The target was the bacterial protease synthase and sporulation negative regulatory protein PAI 1.

Target sequence: MIWQPFSMTDLMRICPVGPEDLPVLRDLAEATFLDTFSSQNAPQDVSAYTSVAFDMDKVRAEYENPHSRFYFARTGSDIAGYLKLNTGPAQTEQNLENAMEIERIYATRAFQGRGVGKRLMATALEAAQEAGVDWVWLGVWEHNQKAIAFYAHQGFEPFGRHSFRLGDDVQIDVMMRKKIAQD

Starting minibinder sequence: DEEIDFLLKMSRFHLRHGEFQPTFRYAGRARRLAQEAGDRERLRQAGEVLDVVEKRVEQANGYQ

Predicted structure:
């Protein structure tokens, strides 16, 4: 394998997702799932889930929500990551007034560990400033210590918990927020 | 069906412990058996587990 010995994040640019990009958005949305599960599981079991979860009608419906925003992190012809932001009624929880939710923030496997997440976070914070919201917030699985540490380093702090049941088990997300400076 | 309920229980156990591969293996098999049996409620339960594991895996890999 031949590749260039330089930082990929130096060439990164953030682009809003356009309607012509929806097939790529779908492919990226499912990529982490495929990367994680395809090598150790029957292909029909993987595709049975992904064909429903990442169906194009669902992706299009999410994209067309006027309160959701989607971005790619691009480097050359490659897509290094993606970001989904929600405001108003598109937010998955309504716990904060005048807020923007980071619903998805993702670096593709080839670009993990290269600052993509930090660059996408900077984009989210810029979008929040431009939107005039008071808060940016997210939910993170209580056991995802690395993600919690990353968000704390970005200036987020816990402000609540969201719980839900899966049969007899209770799943818990830590709700974290960051105050946006007003000019 | 007792078999599907066992598979669902095992998938949720592994999910609680952050063991995503066995979570998918048990929930995926539960999904397949529920679909073959026409068992809509157990199909829904398997889908819930799979949706959660998708979100947990994405978040675990999305910013490193």
């Amino acid at each position: 394998m031949i590749w260039q010995p330089f930082s990929m994040t130096d060439l990164m640019r953030i682009c809003p997702v356009g309607p012509e990009d929806l097939p790529v958005l779908r492919d990226l949305a499912e990529a982490t799932f495929l990367d994680t599960f395809s090598s150790q599981n029957a292909p029909q079991d993987v595709s049975a889930y992904t064909s429903v979860a990442f169906d194009m009608d669902k992706v299009r419906a999410e994209y067309e929500n006027p309160h959701s925003r989607f971005y790619f992190a691009r480097t050359g012809s490659d897509i290094a990551g993606y970001l989904k932001l929600n405001t108003g009624p598109a937010q998955t929880e309504q716990n904060l007034e005048n807020a923007m939710e980071i619903e998805r923030i993702y670096a593709t496997r080839a670009f993990q560990g290269r600052g993509v997440g930090k660059r996408l976070m900077a984009t989210a914070l810029e979008a929040a400033q431009e939107a005039g919201v008071d808060w940016v917030w997210l939910g993170v699985w209580e056991h995802n210590q690395k993600a919690i540490a990353f968000y704390a380093h970005q200036g987020f702090e816990p402000f609540g918990r969201h719980s839900f049941r899966l049969g007899d088990d209770v799943q818990i997300d830590v709700m974290m927020r960051k105050k946006i400076a007003q000019d | 069906d007792e078999e599907i309920d066992f598979l669902l229980k095992m998938s949720r156990f592994h999910l609680r412990h952050g063991e995503f591969q066995p979570t998918f293996r048990y929930a995926g098999r539960a999904r397949r058996l529920a679909q073959e049996a026409g068992d809509r409620e157990r199909l829904r339960q398997a889908g819930e587990v799979l949706d959660v594991v998708e979100k947990r895996v994405e978040q675990a890999n999305g910013y490193q």

All structures and binding outcomes described here were predicted by computer, and none was measured.

## Mutant 1: Tyr63Val

In the starting binder, the first parent, Tyr63 of helix 3 rested against target Lys146, Ala147 and Phe150. Replacement with valine was predicted to be beneficial. Val63 exchanged the Lys146 contact for one with target Tyr151, suggesting that a compact nonpolar group fitted this patch better. This mutant became the parent.

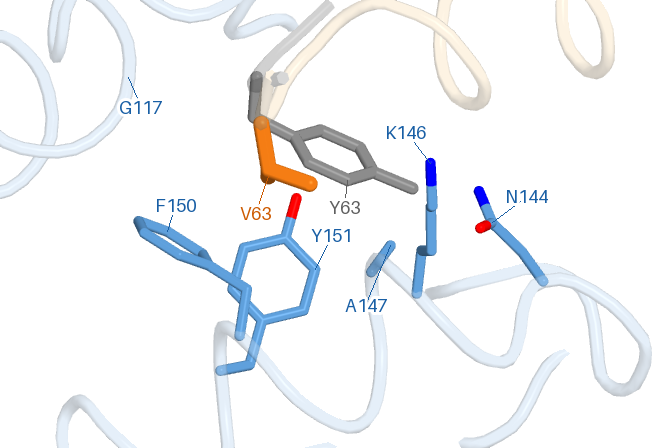
Tyr63Val, with the old side chain gray, the new one orange and target residues, including Ala147, Phe150 and Tyr151, blue. In every panel, a dashed line is a polar contact in that particular model; only those that persist from model to model count as bonds in the text.

## Mutant 2: Arg25Glu + Gln64Tyr

Arg25 in binder helix 2 grazed target Asn41, while the terminal Gln64 touched target Gln112 and shared a backbone hydrogen bond with Gly113. Predicted affinity decreased sharply. Glu25 remained peripheral, and Tyr64 kept the backbone bond but left Gln112 for target Lys146. Either this shift or the charge reversal could have been responsible.

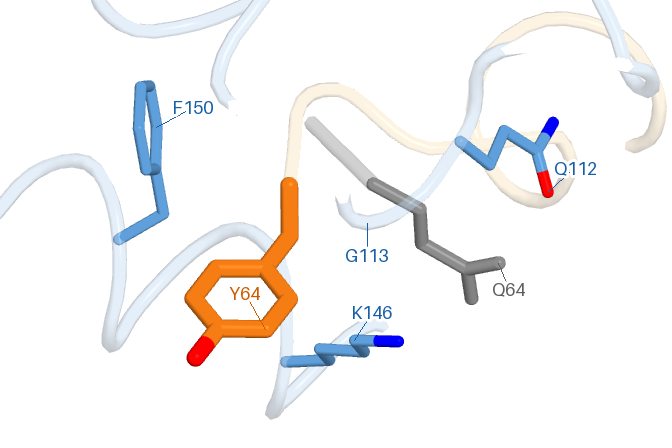
Gln64Tyr beside target Gln112, Gly113 and Lys146.

## Mutant 3: Arg31Phe

Arg31 in binder helix 2 lay against target Ala48 and hydrogen-bonded to its backbone. The mutant was expected to be a stronger binder and became the parent. Phe31 covered target Ala48, Tyr49 and Val52, and burying this largely nonpolar surface probably outweighed the lost hydrogen bond.

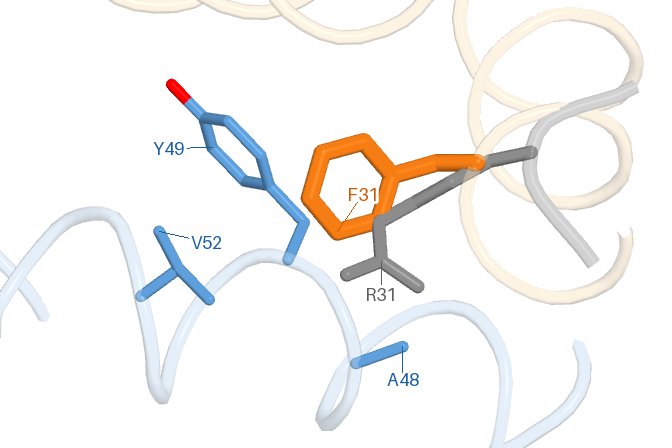
Arg31Phe with target Ala48, Tyr49 and Val52.

## Mutant 4: Arg16Gln + Glu58Thr

Arg16 in binder helix 1 formed a salt bridge with target Asp169. Glu58 in helix 3 formed another with target Arg104, hydrogen-bonded to Tyr82 and touched Tyr106. Predicted affinity increased, and both replacements were carried forward. Gln16 hydrogen-bonded to target Gln171 and the Val170 backbone, while Thr58 retained only the Tyr106 contact. This mutant alone could not separate their effects.

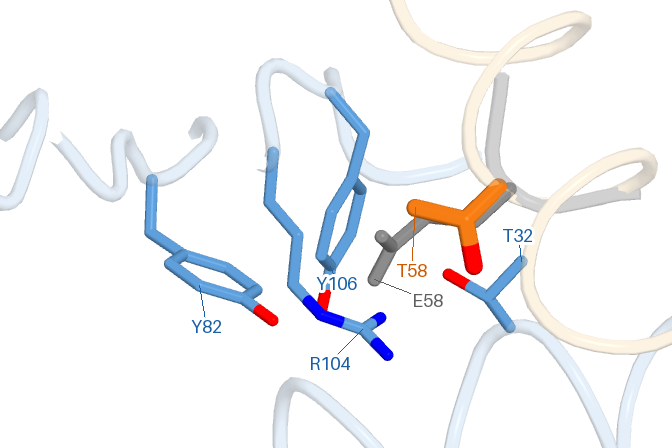
Glu58Thr near target Tyr82, Arg104 and Tyr106.

## Mutant 5: Gln21Lys + Leu50Phe

Gln21 in binder helix 2 touched target Phe37 and hydrogen-bonded to the Thr36 backbone; Leu50 in helix 3 met target Tyr49. The pair was predicted to be strongly deleterious. Lys21 gave up both contacts for target Gln40, while Phe50 stayed on Tyr49. Binder Phe20 and Phe24 also lost packing, so either replacement may have unsettled the neighboring aromatic cluster.

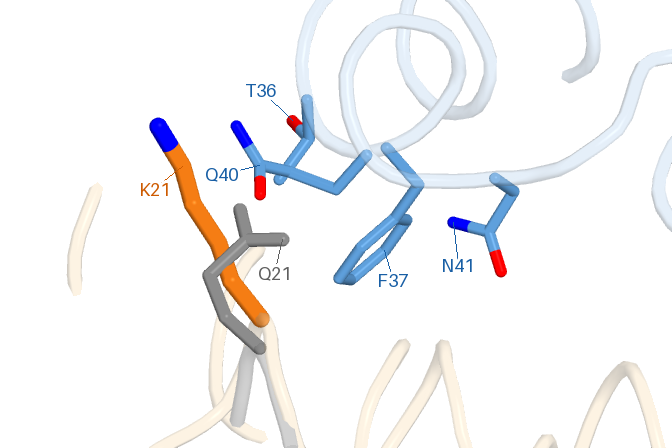
Gln21Lys alongside target Thr36, Phe37 and Gln40.

## Mutant 6: Gln16Arg

Binder Gln16, which hydrogen-bonded to target Val170 and Gln171, was returned to arginine. The reversal was predicted to be neutral, and the parent kept glutamine. Arg16 recovered its salt bridge with target Asp169, apparently an even trade. This pointed to Glu58Thr as the main source of the gain in mutant 4.

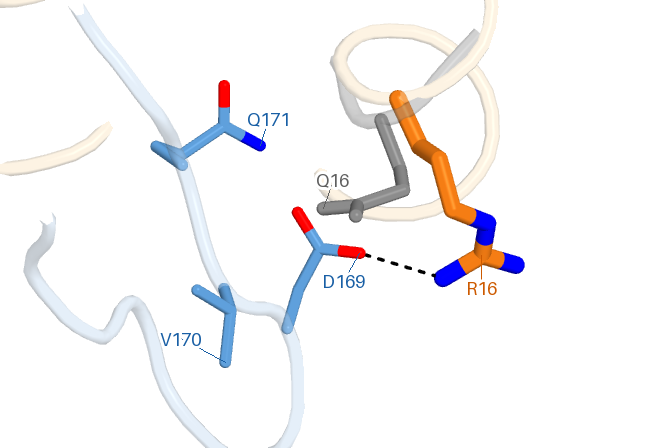
Gln16Arg with target Asp169, Val170 and Gln171.

## Mutant 7: Glu48Gln

Glu48 in binder helix 3 leaned on target Leu166. Predicted affinity was essentially unchanged, and the replacement was not kept. Gln48 made the same contact, which presumably depended little on charge.

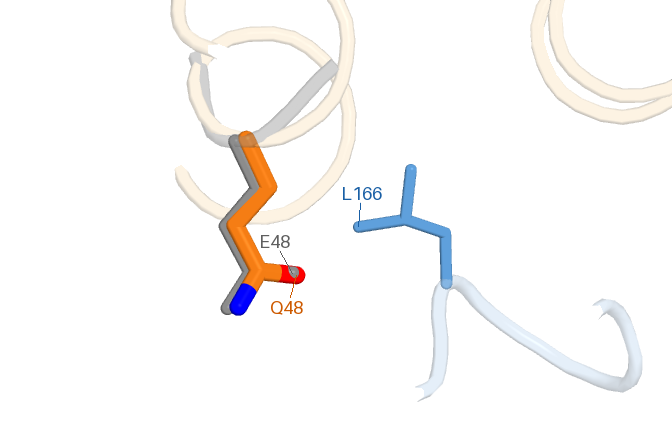
Glu48Gln next to target Leu166.

## Mutant 8: Val57Leu

Val57 in binder helix 3 sat against target Thr36 and Phe37. The mutant was expected to bind about as well as the parent, which was retained. Leu57 preserved both contacts, suggesting room for one more carbon but little reward for it.

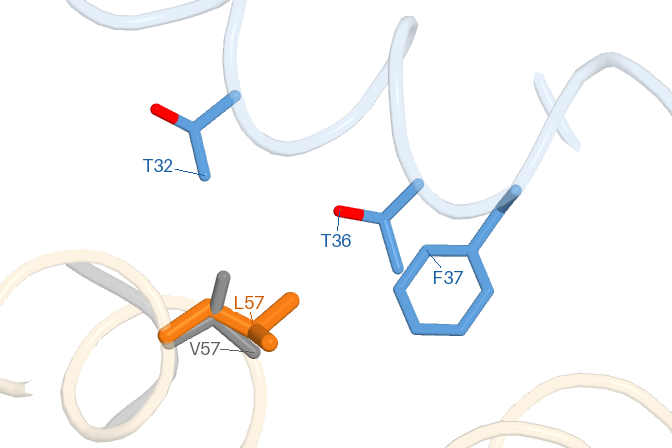
Val57Leu near target Thr32, Thr36 and Phe37.

## Mutant 9: Phe24Leu

Phe24 in binder helix 2 nestled among target Phe33, Phe37, Asn41 and Val46. With leucine there, the design was expected to be a weaker binder. Leu24 no longer reached Val46, and probably filled this mostly hydrophobic site less completely than the ring had.

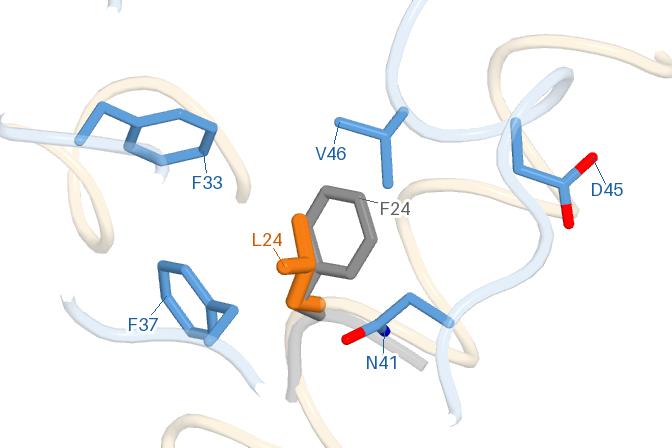
Phe24Leu among target Phe33, Phe37, Asn41 and Val46.

## Mutant 10: Asp51Ala

Asp51 in binder helix 3 hydrogen-bonded to target Tyr49. Shortening it to alanine decreased predicted affinity. Ala51 scarcely reached the tyrosine, which bonded to binder Glu54 instead, and Glu54 lost its salt bridge with target Arg104. The aspartate may therefore have organized a small polar network.

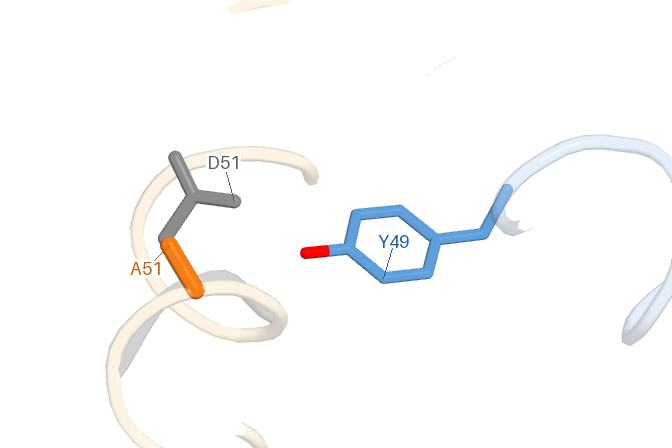
Asp51Ala beside target Tyr49.

## Mutant 11: Leu15Lys + Val57Tyr

Leu15 in binder helix 1 touched target Gln171, and binder Val57 met target Thr36 and Phe37. The double mutant was expected to be a much weaker binder. Lys15 paired with target Asp169 and Tyr57 hydrogen-bonded to target Thr36 and Arg109, but binder Gln16 lost both its hydrogen bonds. That loss or the tyrosine's bulk may have outweighed the new interactions.

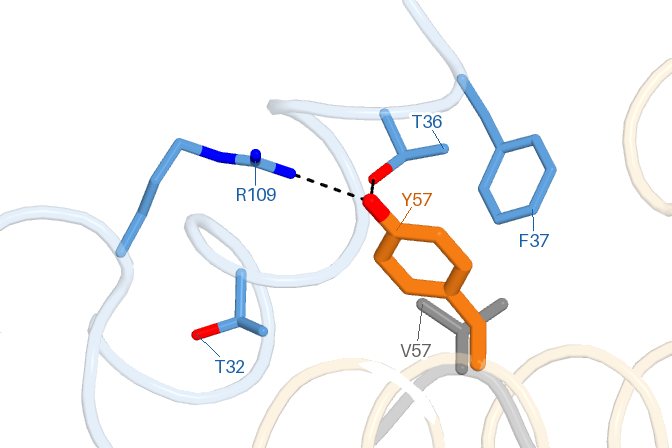
Val57Tyr with target Thr36, Phe37 and Arg109.

## Mutant 12: Gly28His + Gln64Thr

Gly28 in binder helix 2 only brushed target Asp45, while binder Gln64 engaged target Gln112 and Gly113. Predicted affinity decreased greatly. His28 hydrogen-bonded to Asp45, which lost its salt bridge with binder Arg29, and Thr64 left Gln112 for target Lys146, as Tyr64 had. Crowding by histidine, the terminal shift or both could explain the result.

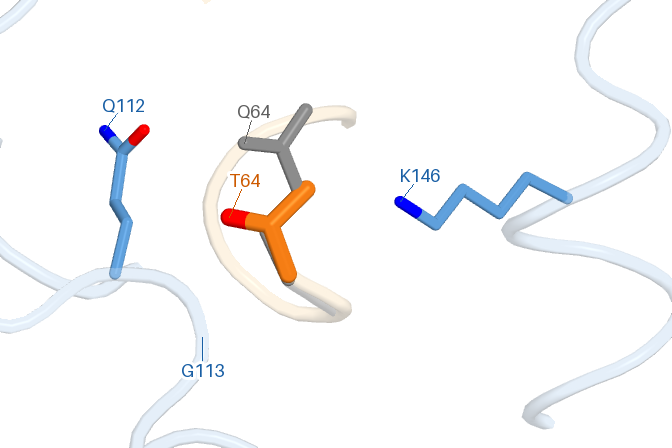
Gln64Thr near target Gln112, Gly113 and Lys146.

## Mutant 13: Thr58Asp

Binder Thr58 rested on target Tyr106. Aspartate was predicted to be deleterious, although it kept that contact and added a salt bridge with target Arg104. Glutamate had also appeared inferior to threonine here, perhaps because stripping water from a carboxylate cost more than the ion pair repaid.

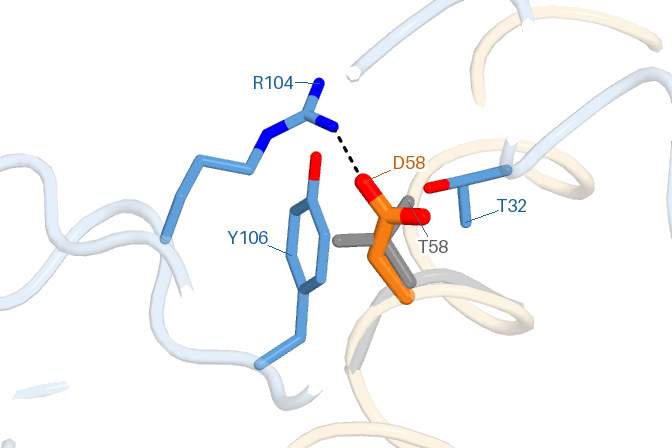
Thr58Asp alongside target Arg104 and Tyr106.

## Mutant 14: Glu54Tyr

Glu54 in binder helix 3 lay against target Phe33 and Phe54 and formed a salt bridge with Arg104. Predicted affinity decreased with tyrosine. Tyr54 kept both aromatic contacts and hydrogen-bonded to the backbone of target Ala29, but this apparently did not compensate for the missing salt bridge.

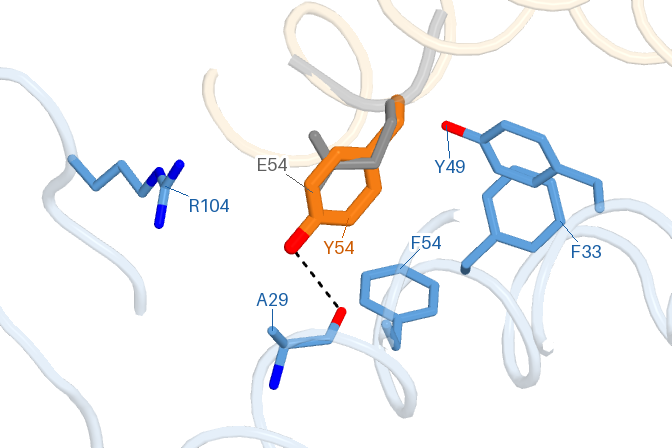
Glu54Tyr among target Ala29, Phe33, Phe54 and Arg104.

## Mutant 15: Glu54Ala

The same binder glutamate, in contact with target Phe33, Phe54 and Arg104, was replaced with alanine. This too was predicted to be deleterious. Ala54 touched only Phe33. Since both a larger and a smaller uncharged residue fared worse, the charge probably mattered, although both mutants also lost the salt bridge from binder Arg56 to target Asp173.

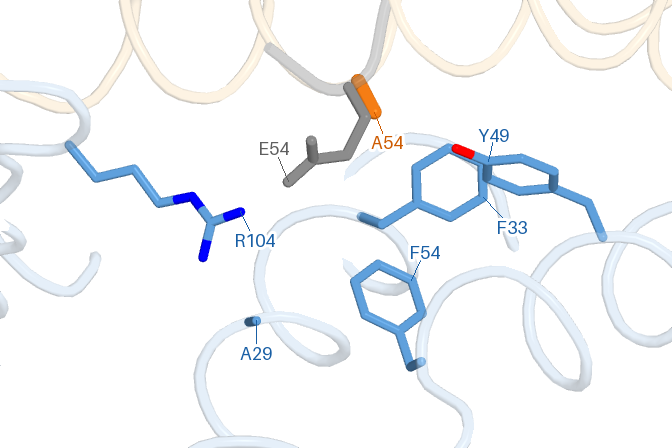
Glu54Ala with target Phe33, Phe54 and Arg104.

## The final design

The best design was mutant 4, carrying Arg16Gln + Arg31Phe + Glu58Thr + Tyr63Val. It was expected to be a much stronger binder than the starting design, and its interface was modeled with confidence.

Final sequence: DEEIDFLLKMSRFHLQHGEFQPTFRYAGRAFRLAQEAGDRERLRQAGEVLDVVEKRVTQANGVQ

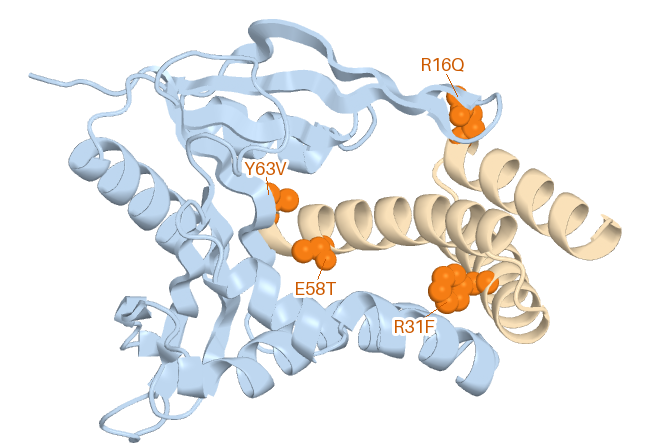
The final complex, with the target pale blue, the binder pale orange and the side chains that differ from the start as orange spheres.

The predictions favored nonpolar side chains sized to their sites: phenylalanine at binder position 24, against target Phe33, Phe37 and Val46; phenylalanine at 31, over target Ala48, Tyr49 and Val52; and valine at 63, by target Ala147, Phe150 and Tyr151. They favored acidic residues at binder positions 51 and 54, facing target Tyr49 and Arg104, but uncharged threonine at 58. Position 16 accepted glutamine or arginine, 48 glutamate or glutamine, and 57 valine or leucine.

The predictions disfavored shrinking binder Phe24, removing the carboxylate at 51 or 54, or placing one at 58. Less certainly, because these were changed only in pairs, they supported keeping binder Leu15, Gln21, Arg25, Gly28, Leu50 and Gln64, and avoiding tyrosine at 57.